User: I want to learn what makes an antibody better against the target here, the probable Fe(2+)-trafficking protein from Gammaproteobacteria. These are the sequences I'm starting from.
Target: MSKIFCKKYQTELDALNIAPVPGEKGQYIKDNYSAKAWSDWLDLQTMLINENQLDLSNKENRKWLNDQMEKYLNNSDYQKPSGYIPQ
Starting heavy and light variable domains: VH: QVQLVESGPALVKPTQTLTLTCSFSGFSLSTDDYIISWIRQPPGKALEWLALIRSDDKKHYSSSLKTRLTISKDTSKSQVVLTMTNMDPVDTATYYCARIDLGILLSLPGRELWGRGTLVTVSS VL: QPVLTQPPSASGTPGQRVTISCSGSSSFMGLSRMSWYQQVPGTAPKLLIYGNILRFSGVPDRFSGSKSATSASLAISGLQSEDEADYYCAAFSYTSEDPYVFGGGTKLTVL

Co-folded model of the target and the binder:
Amino acid sequence: MSKIFCKKYQTELDALNIAPVPGEKGQYIKDNYSAKAWSDWLDLQTMLINENQLDLSNKENRKWLNDQMEKYLNNSDYQKPSGYIPQ
Amino acid sequence: QVQLVESGPALVKPTQTLTLTCSFSGFSLSTDDYIISWIRQPPGKALEWLALIRSDDKKHYSSSLKTRLTISKDTSKSQVVLTMTNMDPVDTATYYCARIDLGILLSLPGRELWGRGTLVTVSS
Amino acid sequence: QPVLTQPPSASGTPGQRVTISCSGSSSFMGLSRMSWYQQVPGTAPKLLIYGNILRFSGVPDRFSGSKSATSASLAISGLQSEDEADYYCAAFSYTSEDPYVFGGGTKLTVL
């Protein structure tokens, strides 16, 4: 299991083996963020989908989630669902 | 409307190389984001993932079978091809191609689709 | 090579709630996202649940998923005869050499 310096958590953590999205964005995430950071984003994304009852076939909803992902990874202001406790 | 169809030989002799083709209609391999996987299922047994190829041409193979597998795509023909070398009777299975939703990947949610499968029997 | 373990069979009567479990090591499960598939014999698998708890488009809300550190569960409430099928859990891991792993499957019989 390889390690990477995670830009979100500012420490060495387990790396992703797979770029989580296609293209240059996926490679950037793989090169700069840990598996933990990605897993924590997926937990938040699931809560956002459920709280907002998002239809994922809708392109606007997917774009909104991508925007939240960018904010989350950069520690910017993202929407926080009810009961969400940041790590 | 969107379809994936597997094609290839129904019968293969031991040691031969299997070539399977997954043909697509209703979406574009050149303009969409996708992940295409091959999965097999021996008769009466569990599903087994074999390989995947992504729209950005990155590939992943089952660690137990990677020396025998090659996956590629031809966007002009709307096809993904799997080859598997040195076939053995234990490789008898229904082979599926699928556009797999790998969980909550933003580019693919809600678009998972499986072909109907093609049975490949390995026998002399 | 990660392994997902499911009971080989389960059963229930119409109207009951049935659960099907899927377990694995904490190191694998902790960073994985779980999916559940229904397979009627002779047909391709159909996705029911993804992202541990999210229902795929068109799946009735009587199907639900849950996940803990070492296990995942599929629950079927208001069991119907057409629910008789094989059910597979599957895991995707961003850290494993094998990124996609299926469980052994559970045959659900509706009595």
How does this design sit on the target?

Advisor: Every structure and every outcome we discuss is a computer prediction, not a laboratory measurement. Residues are numbered sequentially along each chain. In the model, the antibody covers a helical face of the target, around A35 to N50, and the neighboring loop from A15 to P22. Light Y94 sits among target L16, P20, W38 and L42, and its backbone pairs with that of target N17. Light R33 forms a salt bridge with target D43 and hydrogen-bonds to S39. Light I53 and L54 lie against target T46. On the heavy side, the R54 side chain hydrogen-bonds to the backbone of target A19 and V21, while D33 touches P22 and H60 touches I18.

User: Is binding to the target enhanced by a mutant with heavy D to E at position 33, heavy H to Y at position 60 and light M to L at position 34?

Advisor: No, it is predicted to be essentially unaltered, so the starting design stays the best design so far. Heavy D33 touches target P22, and E33 loses that contact. Y60 still rests on target I18, as H60 does. Light 34 has no steady target contact with either residue. The likely reason for the small effect is that each swap keeps the character of the side chain: acid for acid, ring for ring, hydrophobic for hydrophobic.

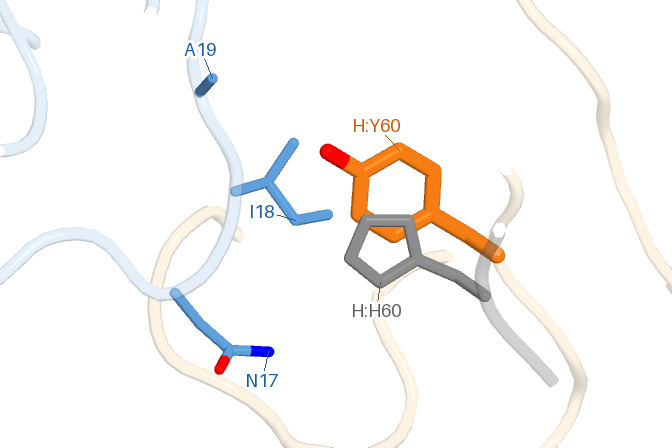
Heavy H60Y near target N17, I18 and A19, with the old side chain in gray, the new one in orange and the target in blue. Throughout, dashed lines are the polar contacts of just the one model drawn; a bond that most other predictions lack is treated as absent in the text.

User: Classify the next mutant: heavy I to T at position 104, light L to S at position 31 and light Y to L at position 94.

Advisor: Neutral, by prediction, and the best design so far is unchanged. Heavy I104 lies against target Q45 and bonds to it through its backbone; T104 only grazes Q45 and P20. Light S31 loses the contact L31 has with target A35. Light L94 gives up L42 but still covers L16, P20 and W38, adds I18, and keeps the backbone pairing with N17. Leucine is also hydrophobic, which probably lets it fill much of tyrosine's place.

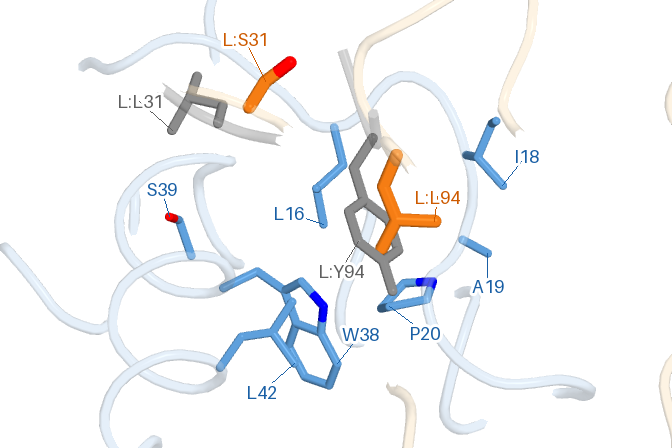
Light Y94L and L31S, with target L16, I18, A19, P20, W38, S39 and L42.

User: Does pairing light R to Q at position 33 with light P to N at position 99 disrupt the association with the target?

Advisor: No, association is predicted to be promoted, and both mutations carry forward in the new best design so far. R33 has its salt bridge with target D43 and its hydrogen bonds to S39. Q33 trades these for hydrogen bonds to T46 and the backbone of L42, while still lying on L42. At position 99, P touches target I18, and N only brushes I18 and N17. Glutamine's uncharged amide may suit this polar patch better than a full charge, but the two mutations aren't separated.

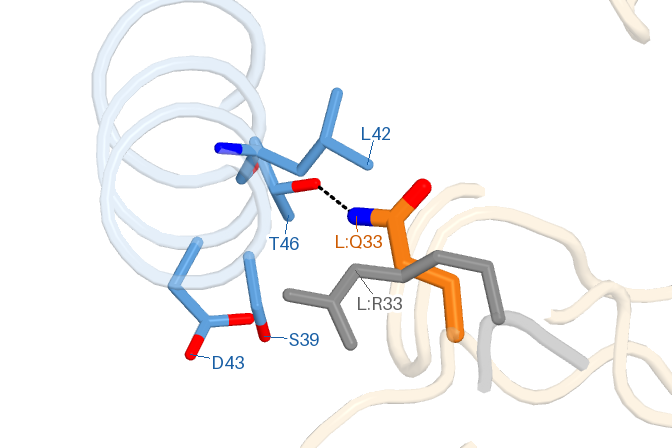
Light R33Q beside target S39, L42, D43 and T46.

User: If we introduce heavy H to Y at position 60 again, now with heavy L to S at position 105, should we expect improvement?

Advisor: No, expect no meaningful change; the best design so far stays. Y60 again keeps the contact with target I18. L105 rests on target R62 and L65, whereas S105 merely grazes Q45. Serine is too small and polar to replace leucine's greasy contact, so that contact probably contributes little here.

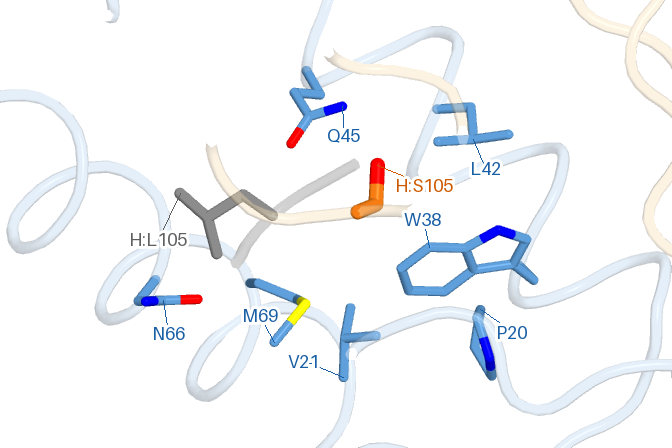
Heavy L105S, with target P20, V21, W38, L42, Q45, N66 and M69.

User: What does heavy L to S at position 106, together with light N to I at position 99, do to the affinity?

Advisor: Nothing meaningful; predicted affinity holds steady, and neither mutation is kept. L106 covers target P20, V21 and W38 in the best design so far, and S106 has no steady contact. Light I99 gains a firmer hold on target I18 than N99 has. A hydrophobic contact lost in one place and gained in another may roughly cancel out.

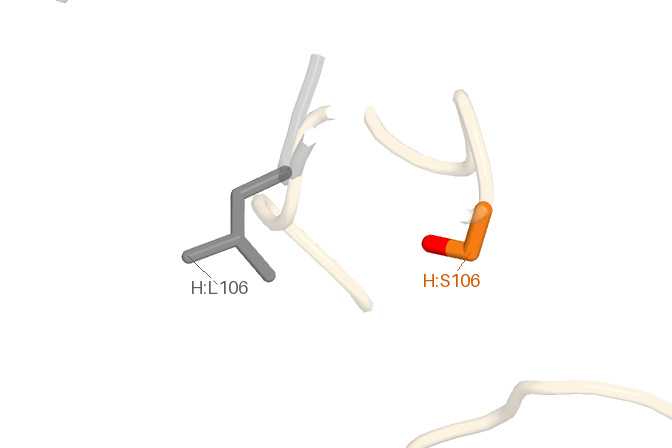
Heavy L106S, with the old binder laid onto the new pose and no target residue close enough to be drawn.

User: Is binding enhanced by heavy L to P at position 106 with light F to L at position 56?

Advisor: Yes, it is predicted to be enhanced, and both mutations join the best design so far. The contacts don't readily explain it. P106 loses L106's contacts with target P20, V21 and W38, and light 56 doesn't steadily touch the target before or after. Light Q33 does gain a hydrogen bond to target D43. Proline's rigidity may steady the heavy loop, but that is only an inference, and light F56L could matter too.

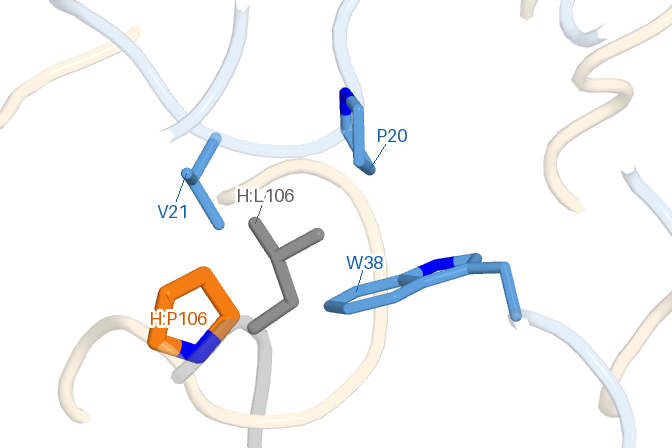
Heavy L106P, with target P20, V21 and W38.

User: Classify heavy L to I at position 105 with heavy S to T at position 107.

Advisor: Neutral, by prediction, so the best design so far stands. L105 now rests on target L56, and I105 moves to W38. S107 has no steady contact, and T107 only grazes target R62. Both swaps are chemically mild, which fits the small effect.

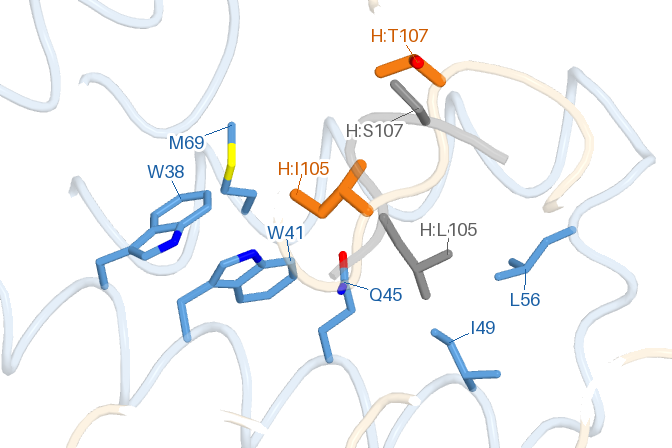
Heavy L105I and S107T, with target W38, W41, Q45, I49, L56 and M69.

User: Does a mutant with heavy P to I at position 109, light Q to W at position 33 and light I to L at position 53 disrupt the association?

Advisor: Yes, association is predicted to be badly disrupted, and none of the three is kept. Q33 hydrogen-bonds to target D43, T46 and the backbone of L42; W33 keeps only the contact with L42. Light L53 still touches target T46 but loses N50, and heavy I109 keeps P109's contact with L56. Tryptophan's large, mostly hydrophobic side chain is a poor stand-in for an amide among polar partners. That is a likely contributor, though not an isolated one.

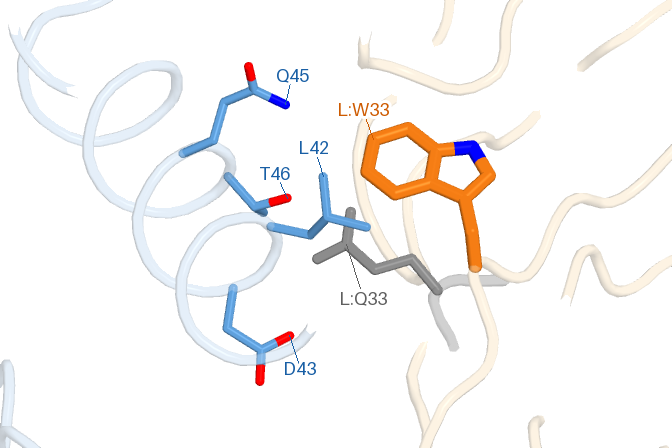
Light Q33W beside target L42, D43, Q45 and T46.

User: If we introduce heavy L to V at position 108, light Y to E at position 50 and light S to E at position 93, should the antibody improve?

Advisor: No, expect a decline; the best design so far is kept. L108 touches target L56 and R62, while the shorter V108 reaches S57 instead. Light Y50 rests on target L56, and E50 loses that contact. Light 93 only grazes I18 either way. Light Q33 also loses its bonds to T46 and the backbone of L42. A charged glutamate is a poor match for hydrophobic L56, which may account for part of the drop.

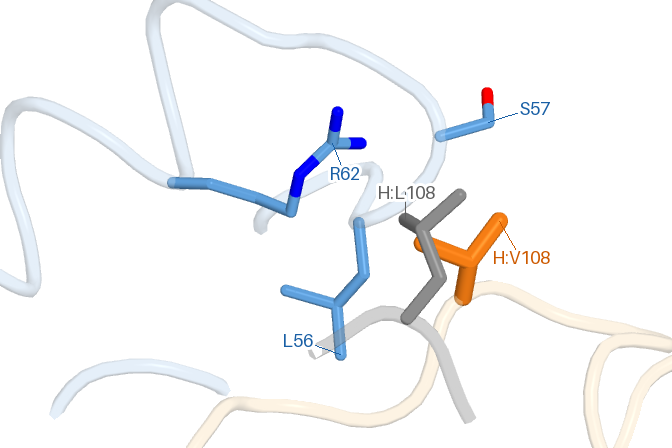
Heavy L108V, with target L56, S57 and R62.

User: What do heavy S to N at position 55 and light Y to F at position 94 do to the affinity?

Advisor: They lower it sharply, by prediction, and neither is kept. Heavy 55 only brushes target P22 in both forms. Light F94 keeps the backbone pairing with target N17 and its contacts with I18, P20 and W38, but loses L16 and L42. Light Q33 again loses T46 and the backbone of L42. Tyrosine's missing hydroxyl can't be the whole story, because leucine lacks it too and the earlier mutant carrying it is neutral. The contacts leave the size of this drop unexplained.

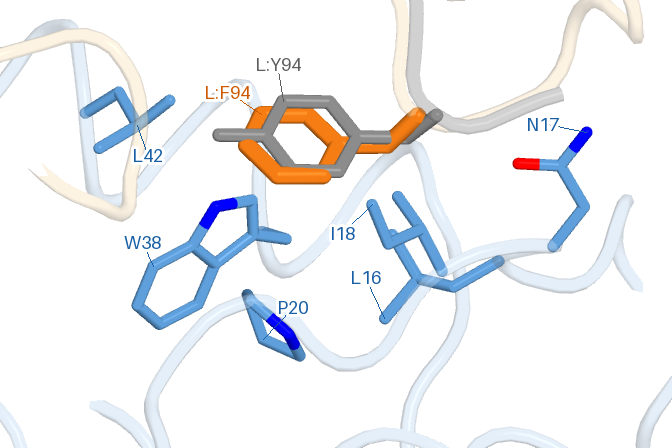
Light Y94F among target L16, N17, I18, P20, W38 and L42.

User: Is binding enhanced by heavy H to W at position 60 with light T to S at position 95?

Advisor: No, it is predicted to be strongly diminished, and the best design so far remains. W60 still touches target I18, as H60 does, and S95 grazes the same residues as T95: M1, A15, N17 and A35. The visible loss is at light Q33, which drops its bonds to T46 and the backbone of L42. Tryptophan may simply be too bulky at heavy 60, where tyrosine is tolerated, but the light-chain mutation isn't ruled out.

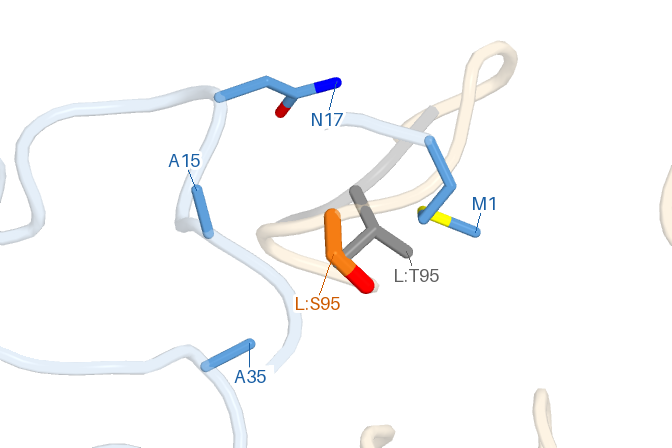
Light T95S near target M1, A15, N17 and A35.

User: Classify heavy D to E at position 33, heavy R to K at position 54 and heavy R to Y at position 111.

Advisor: Affinity-enhancing, by prediction, and all three mutations enter the new best design so far. The pose shifts. E33 keeps D33's contact with target P22. K54 keeps the hydrogen bond to the backbone of A19 and now lies on I18, where heavy L52 joins it. Position 111 has no steady target contact before or after. Lysine preserves the positive charge, which probably helps it keep R54's role, but the gain belongs to the trio.

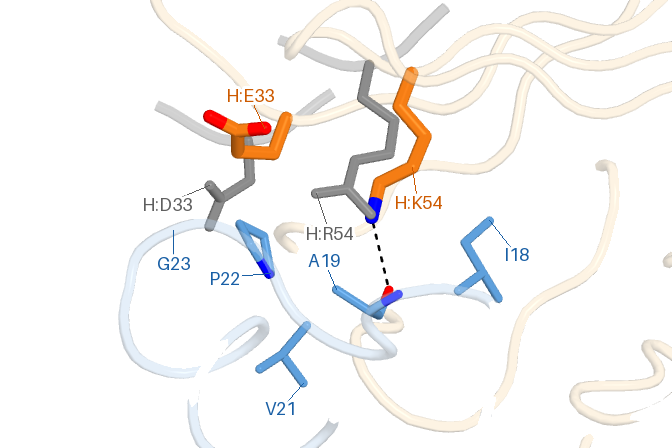
Heavy R54K and D33E, with target I18, A19, V21, P22 and G23.

User: Does light Y to D at position 50, G to S at position 51 and Y to H at position 94 disrupt the association?

Advisor: Yes, association is predicted to be severely disrupted, and the best design so far is unchanged. The model no longer settles on a reliable placement, so there are no new contacts to interpret. At stake are Y94's contacts with target L16, I18, P20 and W38, the bond from the G51 backbone to T46, and Y50's light touch on L56. Histidine is smaller and more polar than tyrosine, a plausible weakness at such a hydrophobic site, though the three mutations come together.

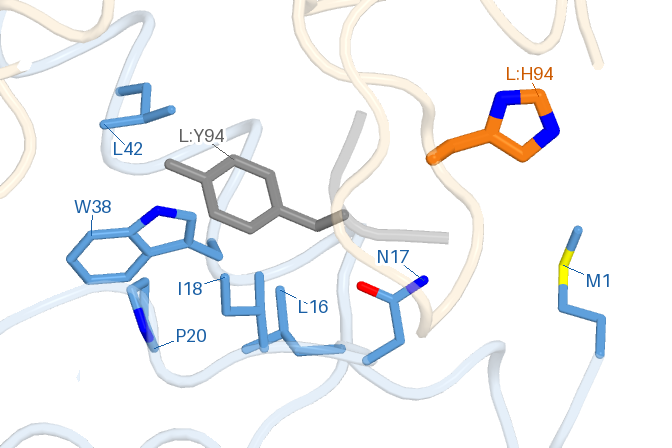
Light Y94H, with the variant laid onto the earlier design's pose, and target M1, L16, N17, I18, P20, W38 and L42.

User: If we introduce heavy S to T at position 107, light Q to R at position 33 and light N to P at position 99, should we expect improvement?

Advisor: No, expect a steep decline, and none is kept. R33 regains the salt bridge with target D43 and still bonds to S39. P99 loses N99's hydrogen bond to target N17, and T107 keeps S107's bond to Q45 but loses W41 and L42. Heavy L52 and K54 also come away from I18. Proline has no amide side chain to replace asparagine's bond, a likely part of the loss. The regained salt bridge doesn't make up for it.

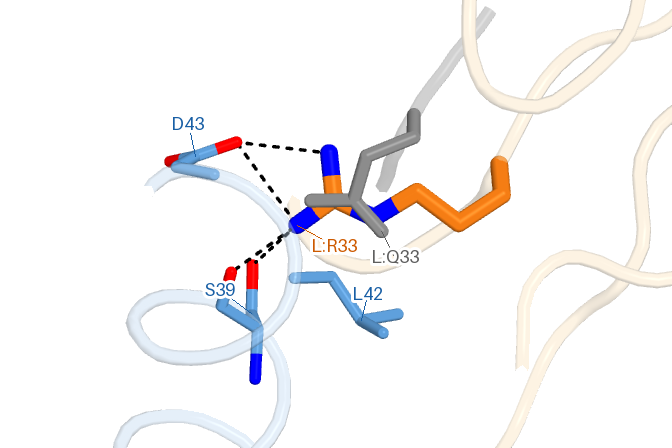
Light Q33R beside target S39, L42 and D43.

User: What do light T to F at position 95 and light S to L at position 96 do to the affinity?

Advisor: They lower it greatly, by prediction, so the best design so far stays. F95 keeps target M1 and adds A35; L96 adds M1 and keeps its backbone bond to N17. Yet light Q33 loses its bonds to S39, and the G51 backbone loses T46. The two bulky side chains probably push the light chain out of its polar contacts.

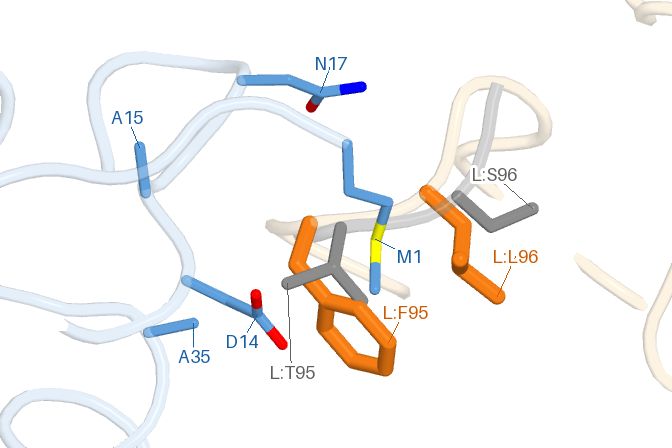
Light T95F and S96L, with target M1, D14, A15, N17 and A35.

User: Which design comes out best overall, and what does this target want from a binder?

Advisor: The best is the one carrying heavy D33E, R54K, L106P and R111Y with light R33Q, F56L and P99N. It is predicted to be far better than the start.
Final heavy and light variable domains: VH: QVQLVESGPALVKPTQTLTLTCSFSGFSLSTDEYIISWIRQPPGKALEWLALIKSDDKKHYSSSLKTRLTISKDTSKSQVVLTMTNMDPVDTATYYCARIDLGILPSLPGYELWGRGTLVTVSS VL: QPVLTQPPSASGTPGQRVTISCSGSSSFMGLSQMSWYQQVPGTAPKLLIYGNILRLSGVPDRFSGSKSATSASLAISGLQSEDEADYYCAAFSYTSEDNYVFGGGTKLTVL

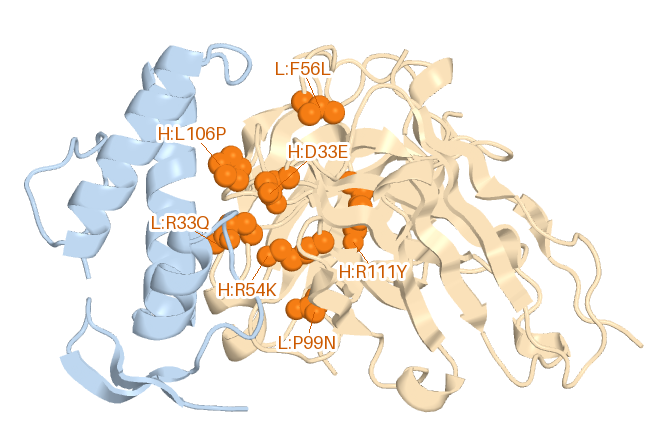
The whole final complex, with the target in pale blue, the binder in pale orange and the side chains that differ from the start as orange spheres.

The predictions favor a light chain that combines a hydrophobic anchor with polar contacts. At light 94, tyrosine is the safest choice: leucine passes in one neutral mutant, while phenylalanine and histidine appear only in much worse ones. Light 33 favors glutamine, which bonds to target S39 and D43; tryptophan and arginine there both come with steep losses, in combination with other mutations. Light 95 and 96 are best left as threonine and serine, avoiding bulky hydrophobics. Light 50 should avoid acids, though that evidence is also mixed with other changes.

On the heavy chain, position 54 wants a positive side chain that reaches the backbone of target A19, and position 33 accepts either acid. Position 60 takes histidine or tyrosine, but tryptophan is risky. Positions 105 and 106 don't depend on leucine. Above all, an added contact or salt bridge is no guarantee: several mutants gain one and are still predicted to bind worse.